# Fitting a nanobody to an iron-sulfur cluster assembly accessory protein

The chemical problem at this site is how to cover methionine, leucine and aromatic side chains while accommodating the backbone groups and charges beside them. The target is an iron-sulfur cluster assembly accessory protein from Alphaproteobacteria, and the binder is a nanobody. All structures and effects here are computed predictions of the interface, not measurements.

Target sequence: MINLTETASNAIRSSLVEAPDSVQGIRIMVETGGCAGLKYMMALAIEPEAGDAVVEENGFKVFVEENSIPLLKGTKIDFVTSLEESGFTFDNPNAGSKCSCGKSFN

Starting nanobody: QVKLEESGGGLVQAGGSLRLSCAASGSSFRFDRMGWFRQAPGKEREFVADIWPTVGETYYADSVKGRFTIYRDNYKNTVYLQMNSLKPEDTAVYYCNAWSLFTQRDYWGQGTQVTVSS

A model of the two together, with the target as the first chain:
């Protein structure tokens, strides 16, 4: 489905330590927008919404919005920190093109 | 470029009220926590209140519970702090703070001065 690197998983776990106890993990979806026409969205999540795929990770869950599943299949999610940028990156085999930021695709 | 812009500070008499606003702009991502910290002269910056928009939970420092209310505009990237029953001890520079899961970064405003006279 999707693959989180160890670095990405650690970033999420760290965020969950500080989050309200009701949070079970994160929700990932693809929305229209961004420079390439589709963009990745991530948010803290209490529970899955109807139709979400549930991916069990070590210490948290990942909810993937139903309509986004085909667009995200096989995506590798990493987390990078550099002097010029910081955040989650997406290596998505389903993307035709993407913006230089790596957070939007076509 | 993410920008947090505070407004609503000023001089008020003890027992009075002020409402602070913090408008966020320049982000293509959502904030998972927004809130307020304050710093009085000669003191360390301290937590005042925050809100977790997706979760719908709010938290307050003990010193402001029952007097301050944090809330968010559902249609704008703006958070508010309603400060009632103000005391001279509330005098400080109030800073807006926002945090994003997506970037794993905290963002800060420039601060707005609140002065409560006796």
């Amino acid at each position: 489905m999707i693959n989180l690197t160890e670095t990405a998983s650690n970033a999420i776990r760290s965020s969950l330590v500080e989050a309200p106890d009701s949070v079970q993990g994160i929700r990932i979806m693809v929305e229209t927008g961004g420079c390439a026409g589709l963009k990745y969205m991530m948010a803290l999540a209490i529970e899955p919404e109807a139709g979400d795929a549930v991916v069990e990770e070590n210490g948290f869950k990942v909810f993937v919005e139903e309509n986004s599943i085909p667009l995200l299949k096989g995506t590798k999610i990493d987390f990078v920190t550099s002097l010029e940028e910081s955040g989650f990156t997406f290596d998505n085999p389903n993307a035709g093109s993407k913006c230089s930021c790596g957070k939007s695709f076509n | 470029q993410v920008k947090l812009e505070e407004s609503g500070g000023g001089l008020v008499q003890a027992g009075g009220s002020l409402r602070l606003s913090c408008a966020a702009s320049g982000s293509s991502f959502r904030f998972d926590r927004m809130g307020w910290f304050r710093q009085a002269p000669g003191k360390e910056r301290e937590f005042v209140a925050d809100i977790w928009p997706t979760v719908g939970e709010t938290y307050y420092a003990d010193s402001v519970k029952g007097r301050f209310t944090i809330y968010r505009d559902n249609y704008k990237n703006t958070v508010y702090l309603q400060m009632n029953s103000l005391k001279p001890e509330d005098t400080a520079v109030y800073y807006c703070n926002a945090w994003s899961l997506f970037t794993q970064r905290d963002y800060w405003g420039q601060g707005t001065q609140v002065t409560v006279s006796s």

Numbering runs sequentially along each chain, without an antibody scheme. Each candidate is made from and compared with the template, the best design so far.

## CDR3 and CDR2 along the target's strands

The first candidate is F102K in CDR3, where the phenylalanine packs against target M42, F90 and K103 and makes a backbone hydrogen bond with F88. Predicted binding is reduced. Lysine keeps that bond and adds one to the target's Y40 backbone, but loses the packing, probably because a charged chain covers this greasy patch poorly.

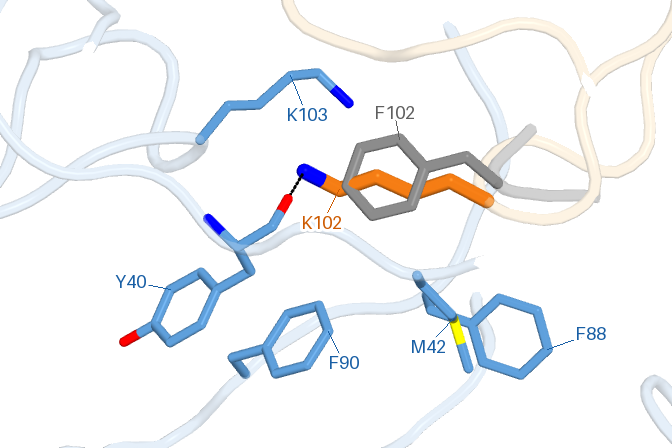
F102K near target M42, F88 and F90, with the old side chain gray, the new one orange and target residues blue. Here and below, any dashes link polar atoms that lie close in one sampled model; a bond that most other predictions lack is treated as absent in the text.

R105S shortens a CDR3 arginine that rests against target S86. Predicted binding is essentially unchanged. Serine only grazes S86, so the arginine's contact seems to be worth little.

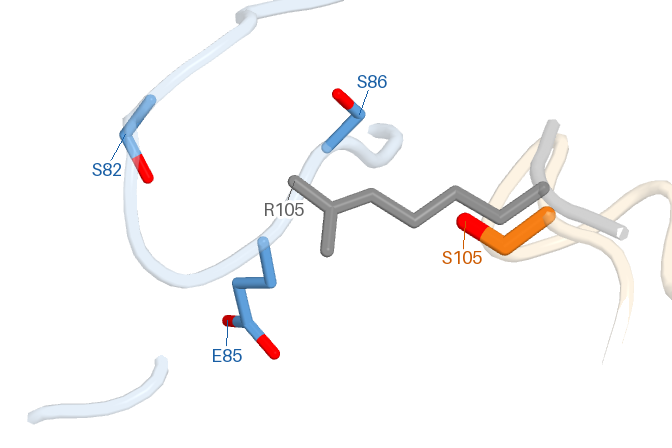
R105S beside target S82, E85 and S86.

R105T replaces the same arginine, on target S86, with a branched side chain. This too leaves predicted binding about level. Threonine hardly reaches S86, again suggesting a peripheral position, and the template keeps R105.

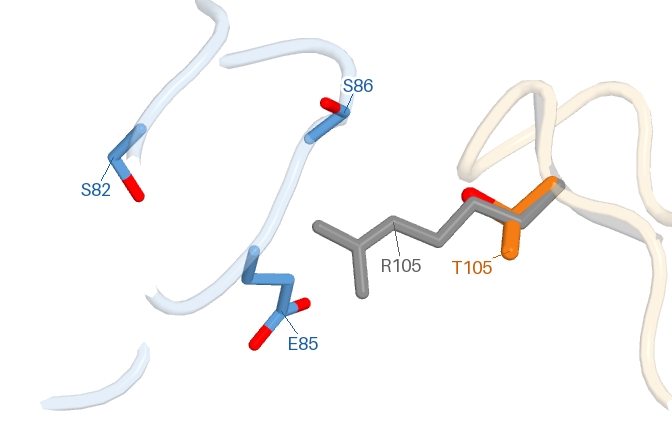
R105T beside target S82, E85 and S86.

In CDR2, T54V swaps a hydroxyl for a methyl on a residue that just brushes target L44. No real change in binding is predicted. Valine packs against target L44 and I46, but binder E57 loses its hold on target P20 and S22. The effects may cancel, and T54 stays.

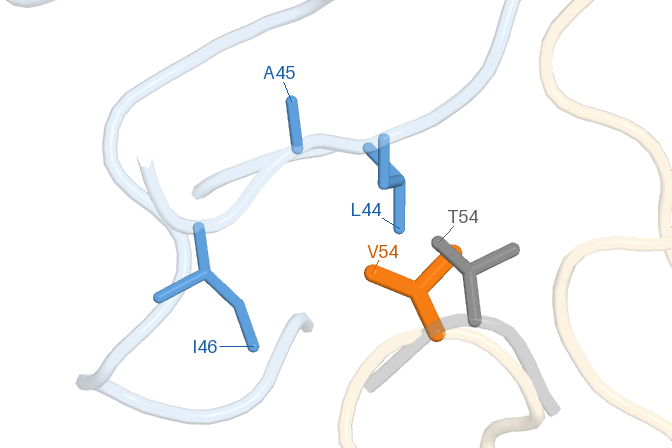
T54V near target L44, A45 and I46.

V55W/F102L changes two loops: binder V55 touches target P20 and I46, while F102 covers M42, F90 and K103. The pair is predicted to strengthen binding and becomes the template. Tryptophan extends the contact to target V23 and L44, and leucine keeps the phenylalanine's packing partners, though not the backbone bond to F88. Broader hydrophobic coverage is a plausible reason, but neither substitution can be credited alone.

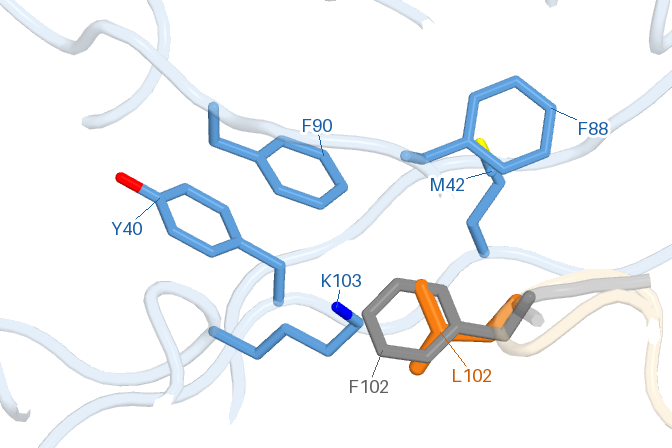
F102L among target M42, F88, F90 and K103.

## CDR3 and CDR1 around target L44

W99L shrinks a CDR3 tryptophan lying against target S15 and L44. Predicted binding drops sharply. Leucine finds no stable contact and the nanobody shifts, gaining backbone bonds to target M42 while binder D32 loses its bond to L44. The large ring probably props the binder in position.

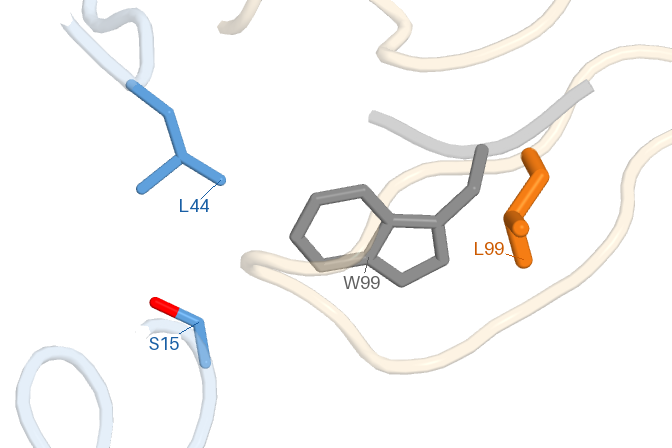
W99L near target S15 and L44.

D32T alters the CDR1 aspartate that packs against target A43 and L44 and hydrogen-bonds to the L44 backbone. It is predicted to weaken binding greatly, and no reliable complex emerges. A carboxylate is a good acceptor for a backbone NH, and threonine may lack the reach or geometry to replace it.

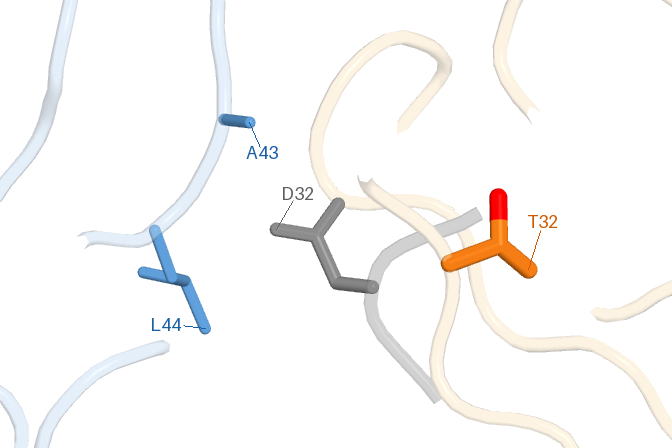
D32T overlaid on the template's pose, beside target A43 and L44.

## The P20 loop and the F90 patch

W52Y changes the CDR2 ring that sits against target A19, P20 and L44. Predicted binding is improved, and Y52 joins the template. Tyrosine keeps P20 and L44 but gives up A19, and binder L102 loses target M42. The smaller ring may fit more comfortably, but the contacts do not explain the gain.

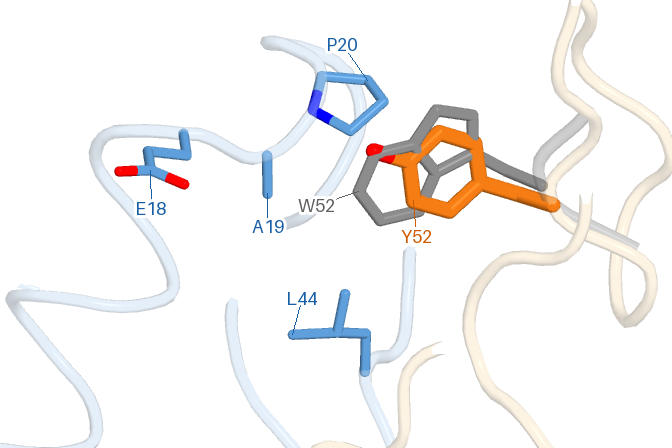
W52Y beside target E18, A19, P20 and L44.

L102K puts a charge where leucine packs against target F90 and K103. The result is a large loss of predicted binding, with the nanobody's placement left uncertain. As with F102K, lysine seems a poor partner for an aromatic ring, and the target's own lysine may repel it.

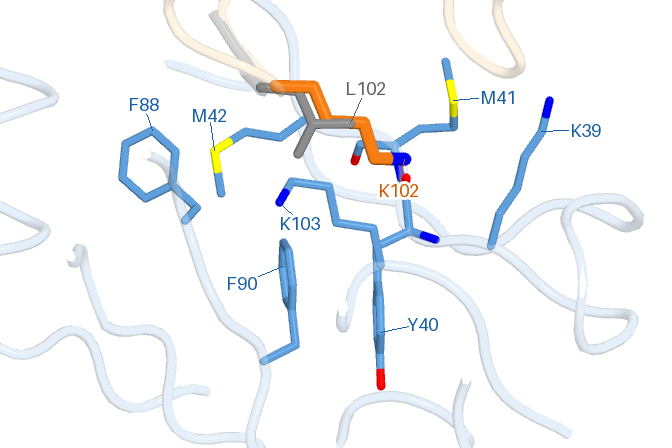
L102K overlaid on the template's pose, near target F88, F90 and K103.

Y52I replaces the ring on target P20 and L44 with a branched aliphatic group. Predicted binding is much reduced, and the complex cannot be modelled with confidence. Hydrophobicity alone seems insufficient, perhaps because proline packs especially well against a flat aromatic face.

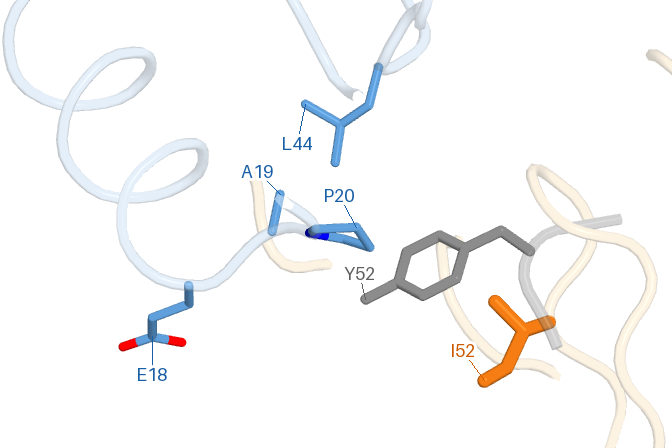
Y52I near target A19, P20 and L44.

Y52D/Y59F changes two CDR2 tyrosines that both touch target P20, with Y52 also reaching L44. Together they are predicted to weaken binding severely, leaving no dependable pose. A carboxylate is an unlikely cover for proline, though this candidate cannot separate the two effects.

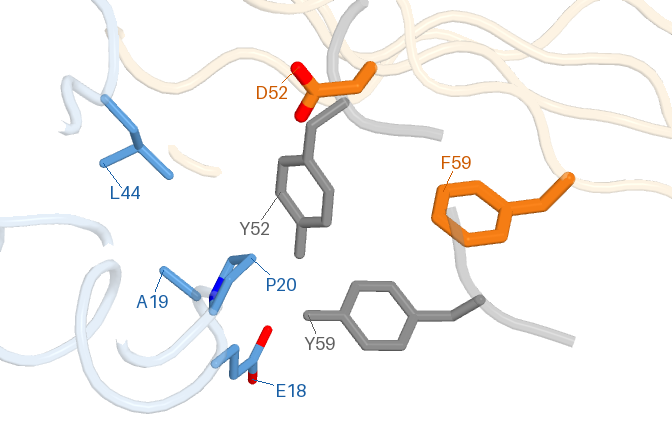
Y52D/Y59F near target E18, P20 and L44.

Y52L/Y59F takes the same tyrosines on target P20 and makes both positions nonpolar. Predicted binding falls steeply. F59 still packs against P20, but L52 scarcely reaches it, and binder W55 trades target V23 for A45 and a bond to the L44 backbone. The missing ring at 52 is the likelier cause, although Y59F is never tested alone.

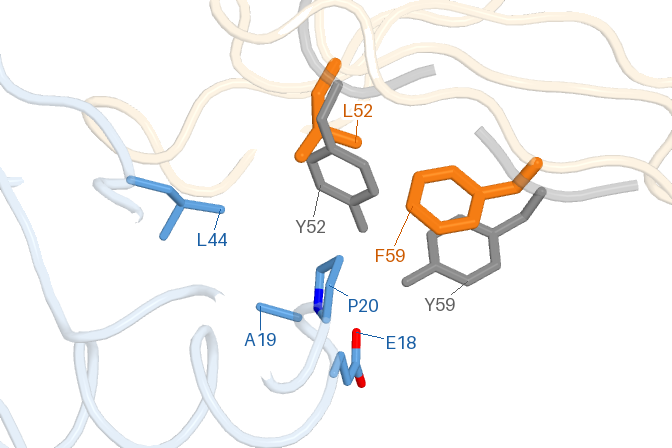
Y52L/Y59F near target A19, P20 and L44.

Y52N offers a small, neutral amide in place of the ring on target P20 and L44. Binding is predicted to be far weaker, with no trustworthy arrangement of the chains. Asparagine presumably supplies too little flat, nonpolar surface.

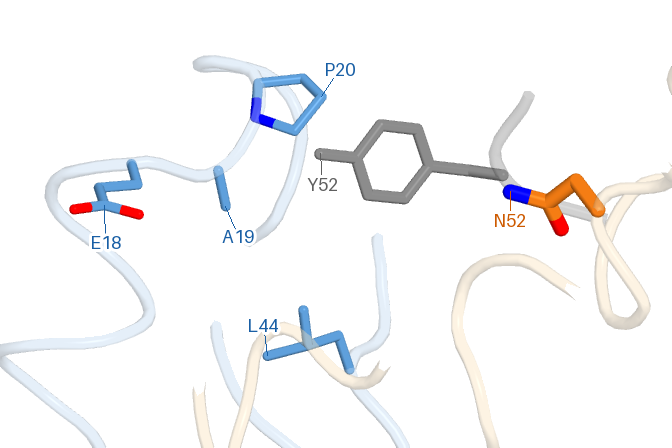
Y52N near target E18, P20 and L44.

## The I46 patch, the S15 helix and the edge near E31

R30P/W55V pairs a change in CDR1, where R30 has no persistent contact in this template, with removal of the tryptophan on target V23, L44 and I46. Predicted binding is greatly reduced. Binder P30 touches target M41, and V55 reaches P20 and I46 but neither V23 nor L44. Binder R33 gains a salt bridge to target E18, while W99 loses L44. Reduced coverage, proline's constraint on the loop, or both could be responsible.

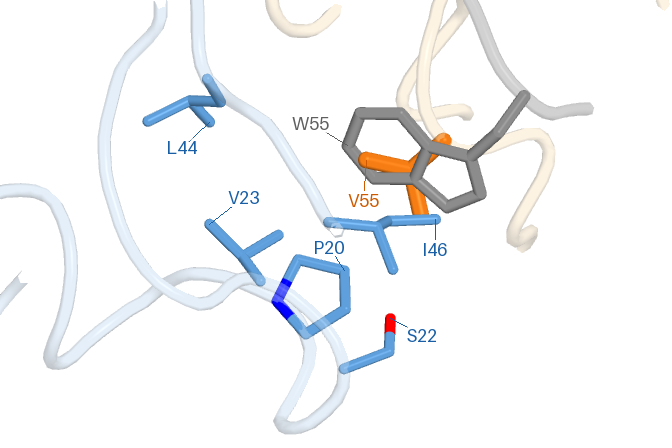
W55V near target P20, V23, L44 and I46.

Q104S shortens a CDR3 glutamine that hydrogen-bonds to target S15 and packs against F79 and F88. This is predicted to strengthen binding, so S104 enters the template. Serine retains only F79, and binder Y52 and L101 both lose target L44. A smaller residue may relieve crowding, though the contacts themselves offer no explanation.

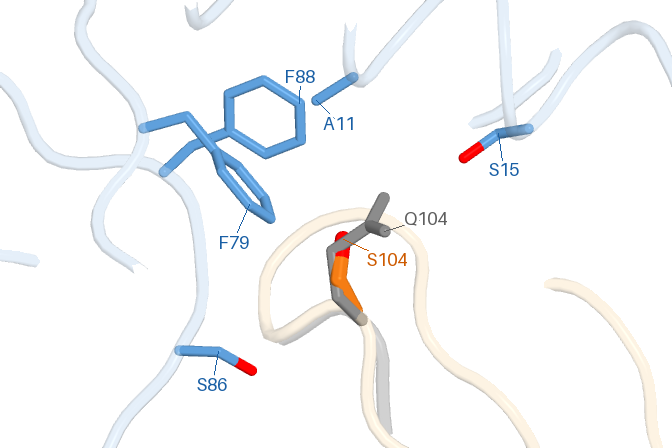
Q104S among target S15, F79 and F88.

Y52D, now on its own, replaces a tyrosine that in this template packs only against target P20. Predicted binding is far poorer, and no convincing pose is found. Aspartate here is therefore enough to cause a large predicted loss without Y59F, consistent with a need for an aromatic ring.

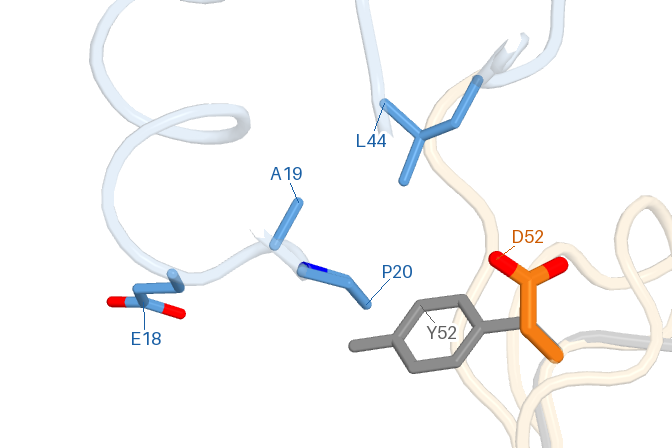
Y52D overlaid on the template's pose, near target E18, P20 and L44.

W55L puts a smaller hydrophobic residue where tryptophan spans target V23, L44 and I46. It is predicted to weaken binding. Like valine, leucine touches only P20 and I46, and although binder Y52 regains target L44, the patch appears to prefer the indole's breadth.

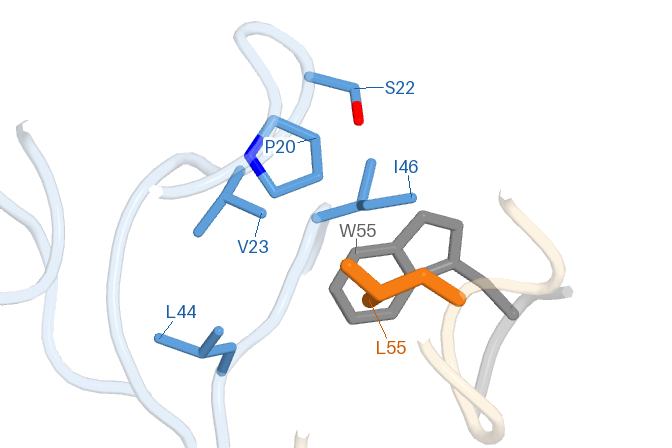
W55L near target P20, V23, L44 and I46.

R30N changes an arginine that in this template forms a salt bridge with target E31 and packs against M41. Predicted binding stays about the same. Asparagine keeps M41 and loses the bridge, which suggests that this intermittent ion pair contributes little. The template retains R30.

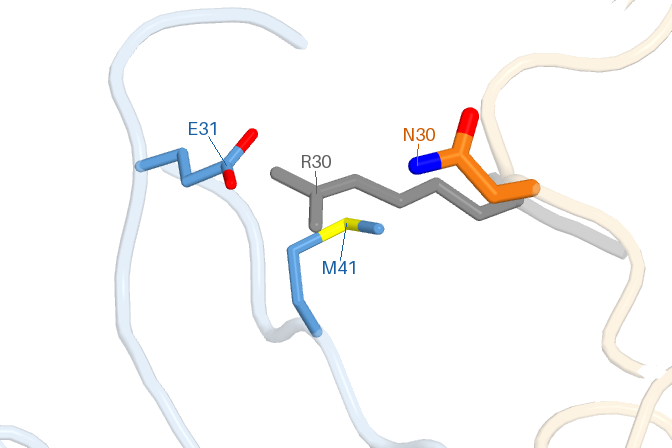
R30N beside target E31 and M41.

## What this surface wants

The best design carries W52Y/V55W/F102L/Q104S. Its interface is modelled with confidence, and its predicted binding is much stronger than that of the starting nanobody.

Final nanobody: QVKLEESGGGLVQAGGSLRLSCAASGSSFRFDRMGWFRQAPGKEREFVADIYPTWGETYYADSVKGRFTIYRDNYKNTVYLQMNSLKPEDTAVYYCNAWSLLTSRDYWGQGTQVTVSS

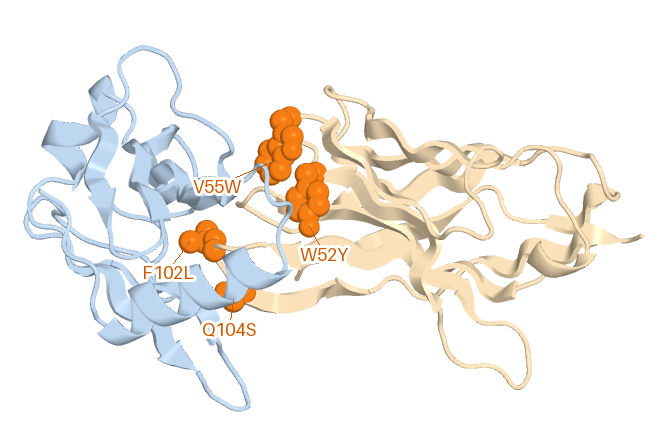
The final complex, with the target pale blue, the binder pale orange and side chains that differ from the start as orange spheres.

The predictions favor aromatic coverage of the target's nonpolar surface: tyrosine at binder 52 against P20, tryptophan at 55 across V23, L44 and I46, and tryptophan at 99 against S15 and L44. They also favor aspartate at binder 32 for the target's L44 backbone, a hydrophobic residue at 102 beside F90, and serine over glutamine at 104 beside F79. Binder L101 packs into the target's strands but is never varied, so its preferences remain unknown.

Binder positions 54 and 105 tolerate the substitutions tried, and 30 accepts asparagine. On these predictions, the things to avoid are a nonaromatic residue at 52, lysine at 102, smaller aliphatic replacements for W55 or W99, and threonine at 32.